Side-chain changes in a minibinder against a bacterial methyltransferase

A leucine on a helix, with a glutamate next to it and an isoleucine one turn along, marked the middle of the site on the target, a bacterial methylated-DNA--protein-cysteine methyltransferase. All structures and effects on binding described here were computed, and none was tested by experiment.

Target sequence: MMKYRYEIKTPLGIITLVEMSHKISHIYYGIKKDFLKIMIQKTPLLELTEIQILEYFEGTRKSFSLPLLLEGTIFQKKVWQALQTIPYGETKSYGQIAKEIGCDKAVRAVGGANHNNPIAIVVPCHRVIGANGKLTGYNGGLEKKEFLLKLEKAL

The 92-residue starting binder, and first parent sequence: MTLEEYFKHVKGERFGPLNKEAQKFFKELDKEIKKLKPRLKLVDGYVRRNKETGLYRVAVLLYDSETKEFIALGADLEPSATIEEIAEKLLQ

Computed backbone of the complex, before any changes:
């Protein structure tokens, strides 16, 4: 399996992009030890992904067109697919997501799947908030979640 | 029309389809790619001037309507490259 990574500088610090089998498999904040053995190479896909992420931070891009490789449990994939339906500048509650995937009693499990999102920003887990508007659980910290929501004018 | 002629009056070092001044280039590139492979659609891309080499970097994201998958391609081009030459090099 061909795997490549590339680090980009953003207003939220270093973001690492990972390509596996010609699809984006991960976007995460900083540097993760588990991925250090993946070859550093700016493939055409990673190059285009960098551009889309930078355009998003500049406020000119509101949606992404990228091939994604989402690996996880059936439940996790249902959650991540539901996240991708949340438009730029809008939010949904964990309960709303649970209801949309047919598991309306699984609100806590939705929160867990949301936190374990492998592809930050592009799969918009930052757009899911508590029913009372409270920001909870974000991989990378609540500071980053708040930044993204303010950038999108969703707060 | 050559690659440099599309961008001689465009400000900046990097241009994508969201940049209004670059839209003519991407529209014409999409058209030429479709002539060569009608099932492909250009969905995103960028062009960058490399001041050190004098070359242009062109990268595109294409959607293949038959496989229903995306394809990312890139090439370094001379400033004198035409749309036809750019499309051919990307699809090699």
């Amino acid at each position: 399996m061909m795997k490549y990574r590339y680090e980009i500088k953003t207003p939220l610090g270093i973001i690492t992009l990972v390509e596996m089998s010609h699809k984006i498999s991960h976007i995460y904040y900083g540097i993760k030890k588990d991925f250090l053995k993946i070859m550093i190479q700016k493939t055409p896909l990673l190059e285009l992904t960098e551009i889309q992420i930078l355009e998003y931070f500049e406020g000119t891009r509101k949606s992404f067109s990228l091939p994604l490789l989402l690996e996880g449990t059936i439940f996790q994939k249902k959650v991540w697919q539901a996240l991708q339906t949340i438009p730029y500048g809008e939010t949904k509650s964990y309960g709303q997501i649970a209801k949309e995937i047919g598991c309306d009693k699984a609100v806590r499990a939705v929160g867990g799947a949301n936190h374990n999102n492998p592809i930050a920003i592009v799969v918009p887990c930052h757009r899911v908030i508590g029913a009372n508007g409270k920001l909870t659980g974000y991989n990378g910290g609540l500071e980053k979640k708040e930044f993204l929501l303010k950038l999108e004018k969703a707060l | 029309m050559t690659l440099e002629e599309y961008f001689k009056h465009v400000k900046g070092e990097r241009f994508g389809p969201l940049n209004k001044e670059a839209q003519k280039f991407f529209k014409e590139l999409d058209k030429e790619i479709k002539k060569l492979k009608p099932r492909l659609k250009l969905v995103d891309g960028y062009v960058r001037r490399n001041k050190e080499t004098g070359l242009y970097r062109v990268a595109v994201l294409l959607y293949d309507s038959e496989t229903k998958e995306f394809i990312a391609l890139g090439a370094d081009l001379e400033p004198s490259a035409t749309i036809e030459e750019i499309a051919e090099k990307l699809l090699q």

Step 1 was Ala72Tyr, on the binder's third strand, where alanine lay against target Pro44 and Leu45. The thing to know about this change was that it greatly weakened the predicted interaction. The variant could not be placed reliably on the target, possibly because the ring needed more room than a methyl group.

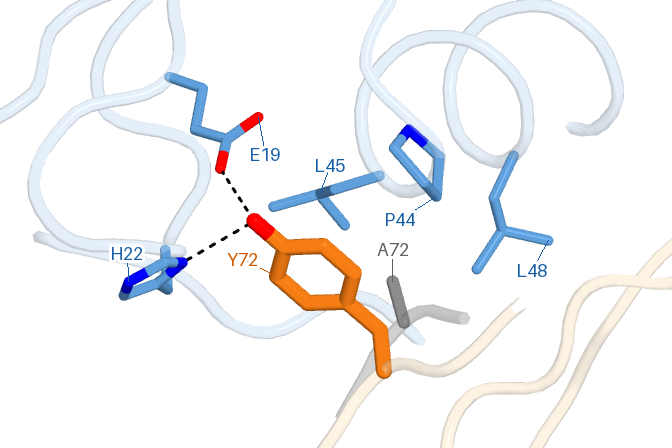
Ala72Tyr, with the old side chain in gray, the new one in orange, and target residues including Pro44, Leu45 and Leu48 in blue. In every panel, a dashed line is a polar contact in that particular model; some don't hold up in repeat predictions, and the text doesn't count them.

Step 2 was Tyr46His + Leu61Phe. First-strand Tyr46 had hydrogen-bonded to target Glu47 and rested against it and Ile51, while second-strand Leu61 had grazed target Leu48, Gln52 and the loop from Ser65 to Pro67. The pair sharply reduced predicted affinity. Histidine kept only Ile51, phenylalanine pressed against Leu48 and the loop, and binder Arg14 lost its contact with Ile51. Either change could have been responsible.

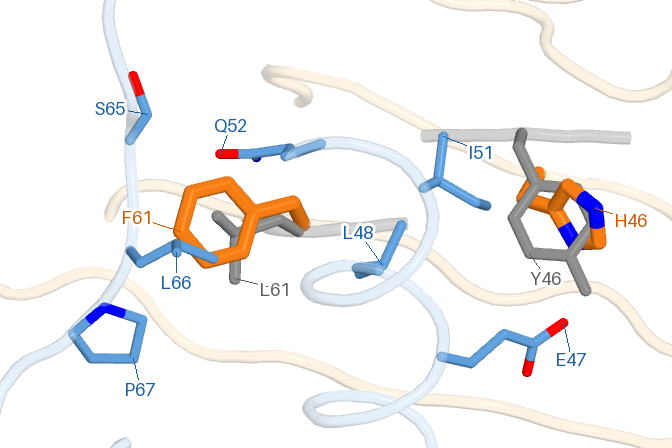
Tyr46His + Leu61Phe, with target Glu47, Leu48, Ile51, Gln52 and Ser65 to Pro67.

Step 3 made Leu61Phe alone, replacing the leucine that lightly touched target Leu48, Gln52 and the loop. What it did was cut modeled binding severely, leaving no dependable pose. The change was therefore harmful even without His46, probably because a rigid ring crowded the space between helix and loop.

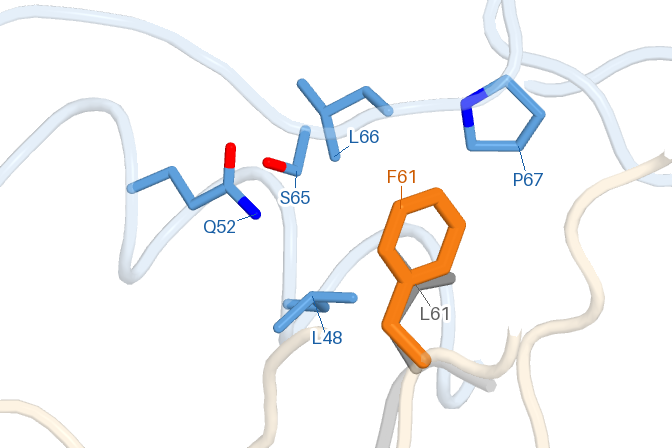
Leu61Phe, with target Leu48, Gln52, Ser65, Leu66 and Pro67.

Step 4, Val60Leu, enlarged a second-strand residue that only brushed target Leu48. It weakened the predicted interaction. Leucine made the same marginal contact, while binder Arg14 gained a salt bridge to target Glu55 and binder Arg48 approached the like-charged target Lys42. These mixed shifts did not clearly explain the loss.

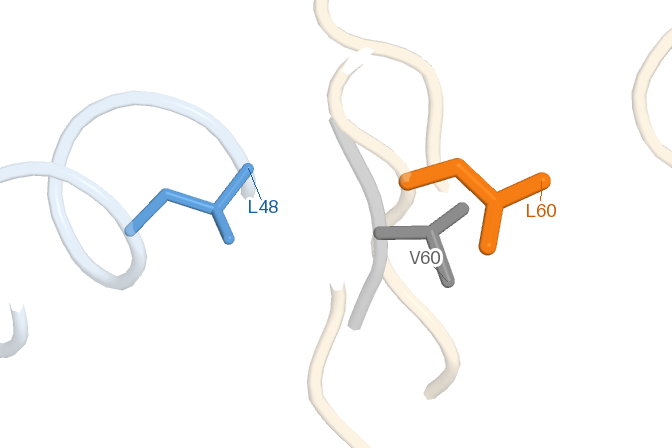
Val60Leu, with target Leu48.

Step 5 was Gly74Tyr, at a third-strand glycine just within reach of target Pro44. The substitution was about neutral for predicted affinity, and the parent sequence stayed as it was. The ring settled against Pro44, so there appeared to be room for it but little to gain.

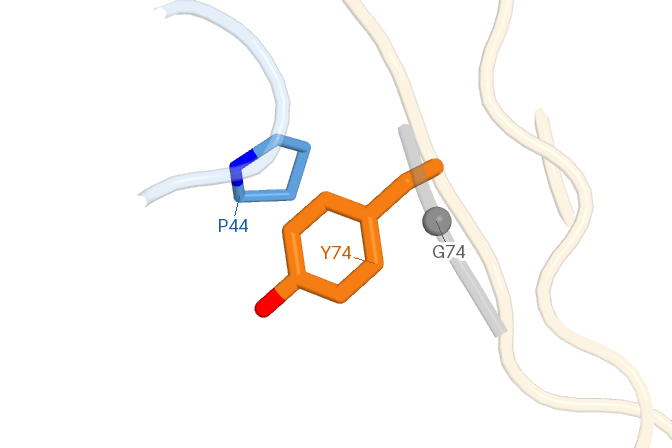
Gly74Tyr, with target Pro44.

Step 6, Leu61Arg, returned to the binder leucine skimming target Leu48, Gln52 and the Ser65 to Pro67 loop. Its effect was to lower modeled binding drastically. No trustworthy pose emerged, and a long, charged side chain probably fitted poorly in these largely nonpolar surroundings.

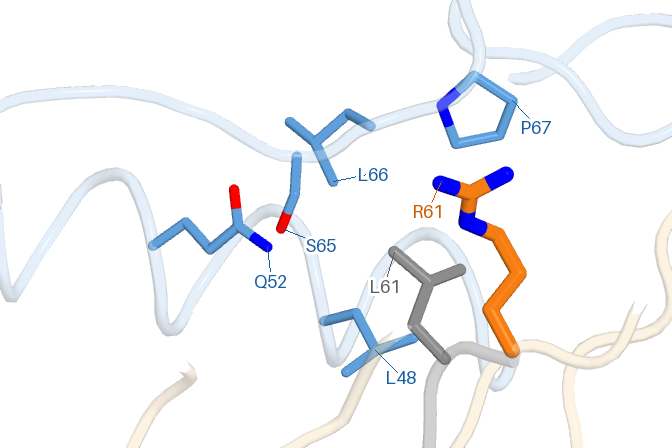
Leu61Arg, with target Leu48, Gln52 and Ser65 to Pro67.

Step 7 was Tyr46Trp, replacing the ring that lay over target Glu47 and Ile51 and hydrogen-bonded to the glutamate. The predicted interaction became far weaker. Tryptophan touched both residues and also target Leu48, but made no hydrogen bond. Its larger ring may have kept the binder from seating properly.

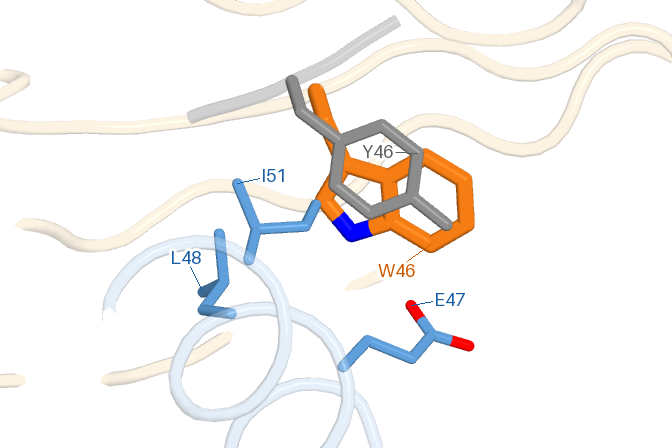
Tyr46Trp, with target Glu47, Leu48 and Ile51.

Step 8 was Phe70Lys, on the third strand, where phenylalanine leaned on target Pro67. The substitution enhanced predicted affinity and entered the parent sequence. Lysine kept the proline contact, lay along target Ser65 and hydrogen-bonded to its backbone. It likely suited this loop by combining a nonpolar stem with a hydrogen-bond donor at the tip.

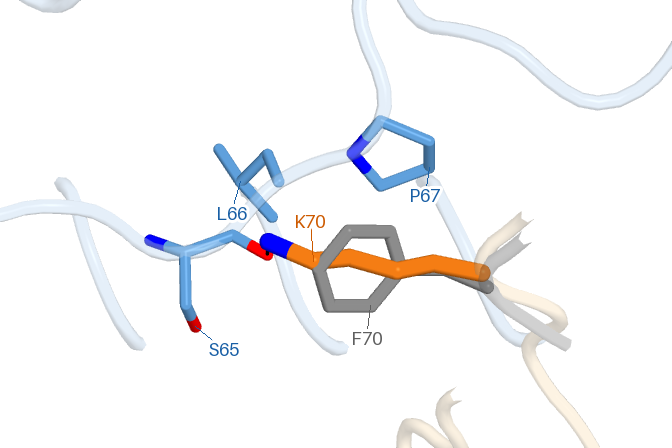
Phe70Lys, with target Ser65, Leu66 and Pro67.

Step 9 was Arg14Ile + Tyr46Phe. Arg14, in a binder loop, had touched target Ile51, as had Tyr46, which also bonded to target Glu47. What the pair did was boost modeled binding, and both changes were carried forward. Ile14 kept the Ile51 contact, Phe46 covered Glu47, Leu48 and Ile51, and binder Arg48 gained a salt bridge to Glu47, though it also neared target Lys42. A more hydrophobic cover for the helix plausibly helped, but this step did not separate the two changes.

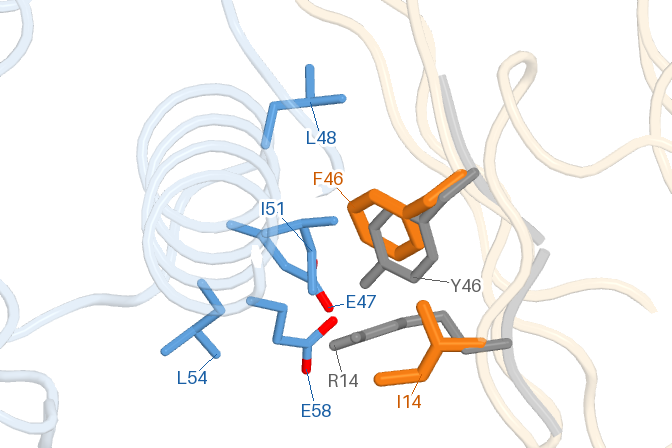
Arg14Ile + Tyr46Phe, with target Glu47, Leu48, Ile51, Leu54 and Glu58.

Step 10, Val60Tyr, replaced the valine at the fringe of target Leu48. It weakened the computed interaction. Tyrosine still scarcely reached Leu48, and binder Ala59 gained contact with target Pro44. The contacts offered no explanation, although both replacements tried here were larger than valine and may have disturbed the binder's own packing.

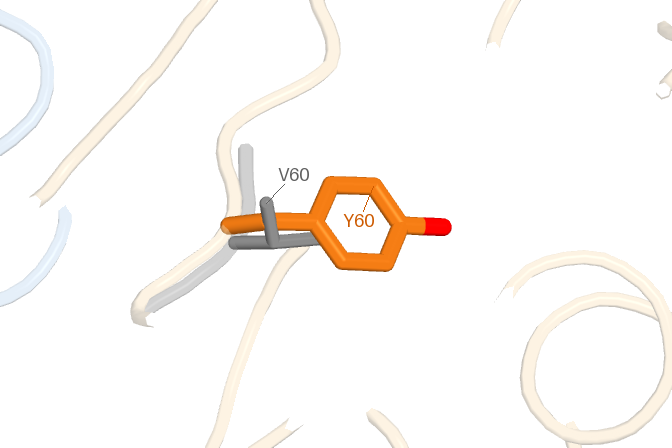
Val60Tyr, with no target residue near enough to be drawn.

Step 11 was Leu18Lys + Val43Thr. Leu18, in a binder loop, had rested on target Arg61, and first-strand Val43 had grazed target Ser65. Together the substitutions reduced predicted affinity. Lys18 only brushed target Thr60, and Thr43 held no lasting contact. Binder Ile14 and Leu61 lost their hold on target Ile51 and Pro67, respectively, while binder Arg57 and Ala59 gained contacts around target Pro44. Repulsion between Lys18 and Arg61 may have shifted the binder, though Thr43 could also have contributed.

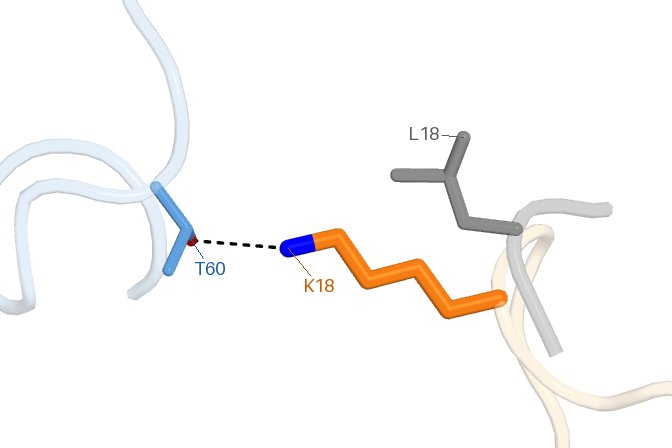
Leu18Lys, with target Thr60 and the old binder laid onto the new pose.

Step 12 was Asp44Gln + Ala72Phe. First-strand Asp44 had made a hydrogen bond to target Gln52 and a salt bridge to target Arg61, and Ala72 had sat against target Pro44 and Leu45. Modeled binding fell steeply, and the variant had no reliable pose. The lost negative charge, the added bulk at position 72 (as in step 1), or both could account for this.

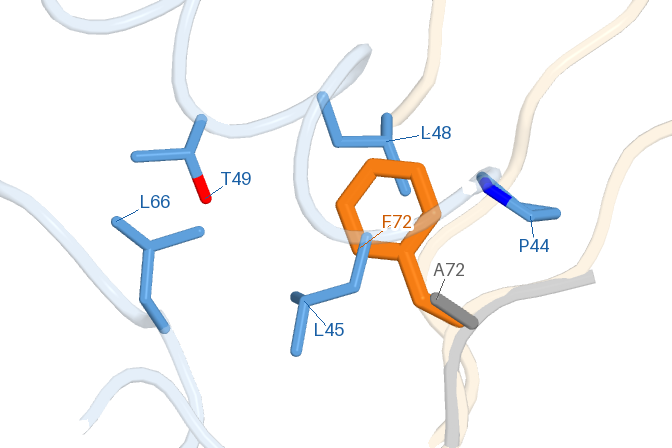
Ala72Phe laid onto the earlier design's pose, with target Pro44, Leu45, Leu48, Thr49 and Leu66.

Step 13, Phe46Tyr, restored the hydroxyl to the ring spanning target Glu47, Leu48 and Ile51. The thing to know was that it weakened the predicted interaction. The hydrogen bond to Glu47 returned, but binder Arg57 lost its salt bridge to that residue, binder Ala59 came off Leu48, and binder Lys70 lost its backbone bond to target Ser65. Phenylalanine was thus preferred in this background, perhaps because the hydroxyl competed with arginine for the glutamate.

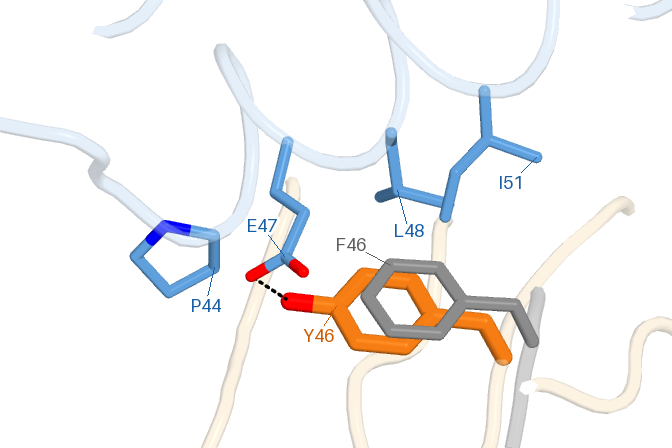
Phe46Tyr, with target Pro44, Glu47, Leu48 and Ile51.

Step 14 was Arg48Tyr, at the first-strand arginine that paired with target Glu47 while lying near target Lys42. The substitution reduced predicted affinity. Tyrosine hardly reached Glu47, which suggested that the salt bridge had been worth more than any relief from the neighboring positive charge.

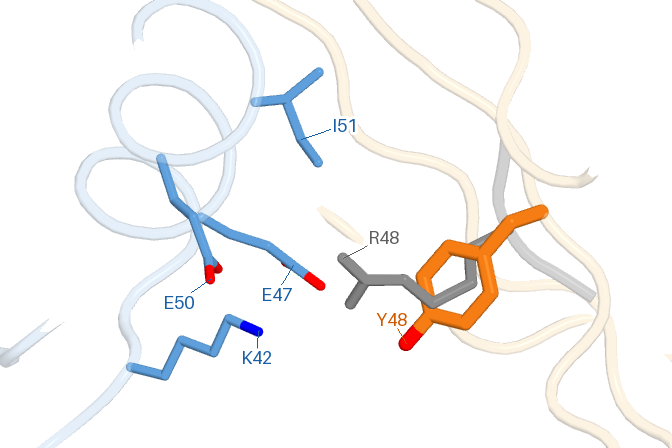
Arg48Tyr, with target Lys42, Glu47, Glu50 and Ile51.

Step 15 was Gly16Ser, at a binder loop glycine that had no consistent contact with the target. What it did was boost modeled binding, and it joined the parent sequence. Serine hydrogen-bonded to target Glu55, and binder Leu18 also came to rest on that glutamate. The small polar side chain probably helped tie the loop to the helix.

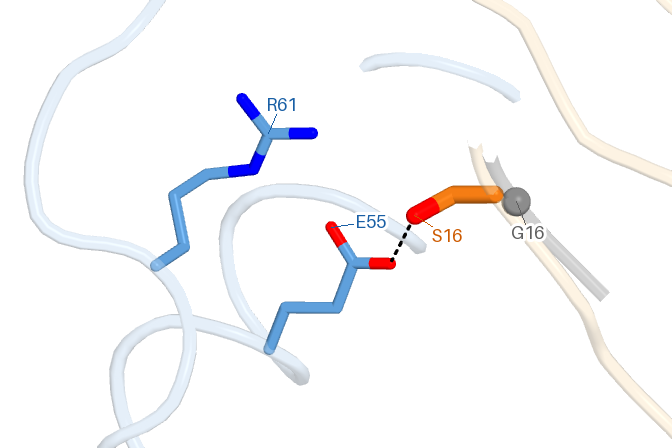
Gly16Ser, with target Glu55 and Arg61.

Step 16 was Phe46Lys + Arg57Asn. Phe46 had covered target Glu47, Leu48 and Ile51, and second-strand Arg57 had formed a salt bridge with Glu47. The pair greatly weakened the predicted interaction. Lys46 made its own salt bridge to Glu47 and kept Ile51 but lost Leu48, while Asn57 only grazed Glu47. Binder Leu18 gained contact with target Thr60, and binder Asp44 lost a hydrogen bond to target Ser65. The new ion pair apparently could not make up for the ring and the arginine, whose separate costs remained unknown.

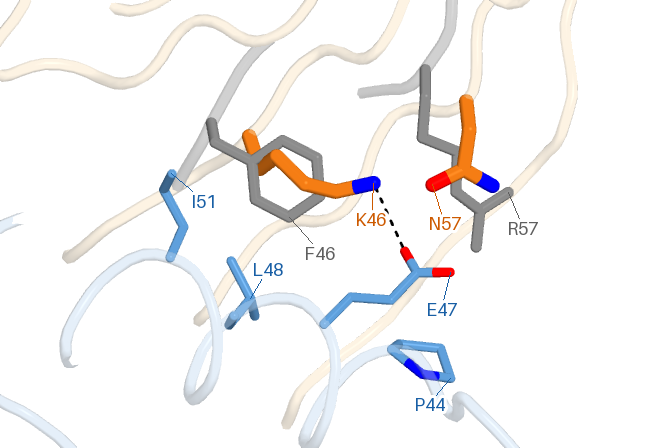
Phe46Lys + Arg57Asn, with target Pro44, Glu47, Leu48 and Ile51.

The best design of the series came from step 15 and carried Arg14Ile + Gly16Ser + Tyr46Phe + Phe70Lys. Its predicted binding was far better than that of the starting binder, and its interface was modeled with confidence.

Final sequence: MTLEEYFKHVKGEIFSPLNKEAQKFFKELDKEIKKLKPRLKLVDGFVRRNKETGLYRVAVLLYDSETKEKIALGADLEPSATIEEIAEKLLQ

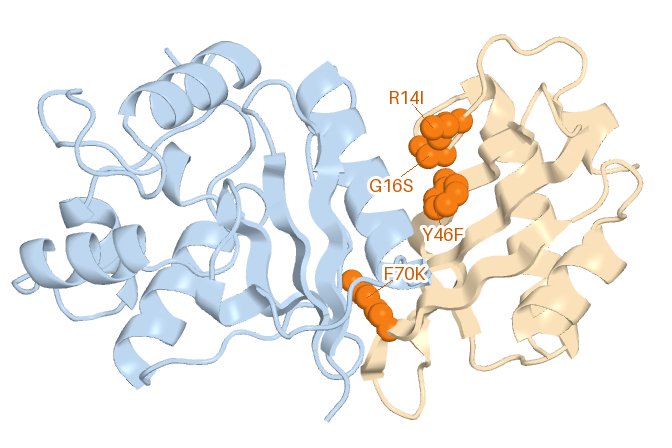
The whole final complex, with the target in pale blue, the binder in pale orange, and the side chains that differ from the start as orange spheres.

The predictions favored a closely fitted nonpolar center. Binder Phe46 and Ile14 covered target Ile51, Phe46 joined binder Ala59 and Leu61 around target Leu48, and the small binder Ala72 met target Pro44 and Leu45. Around this center they favored matched polar partners: binder Arg48 and Arg57 for target Glu47, binder Asp44 for target Gln52, Arg61 and Ser65, binder Ser16 for target Glu55, and binder Lys70 for the backbone of target Ser65. Binder Leu18 lay against target Glu55 and Arg61, and binder Glu69, which was never varied, paired with target Lys23.

The predictions argued against extra bulk at binder positions 60, 61 and 72, against tyrosine or tryptophan in place of Phe46, and against trading Arg48 for tyrosine. Replacing binder Leu18, Asp44 or Arg57 also looked unfavorable, though each was changed only as part of a pair. Overall, the modeled target preferred side chains sized to the space, with hydrogen bonds that added to the existing salt bridges without displacing them.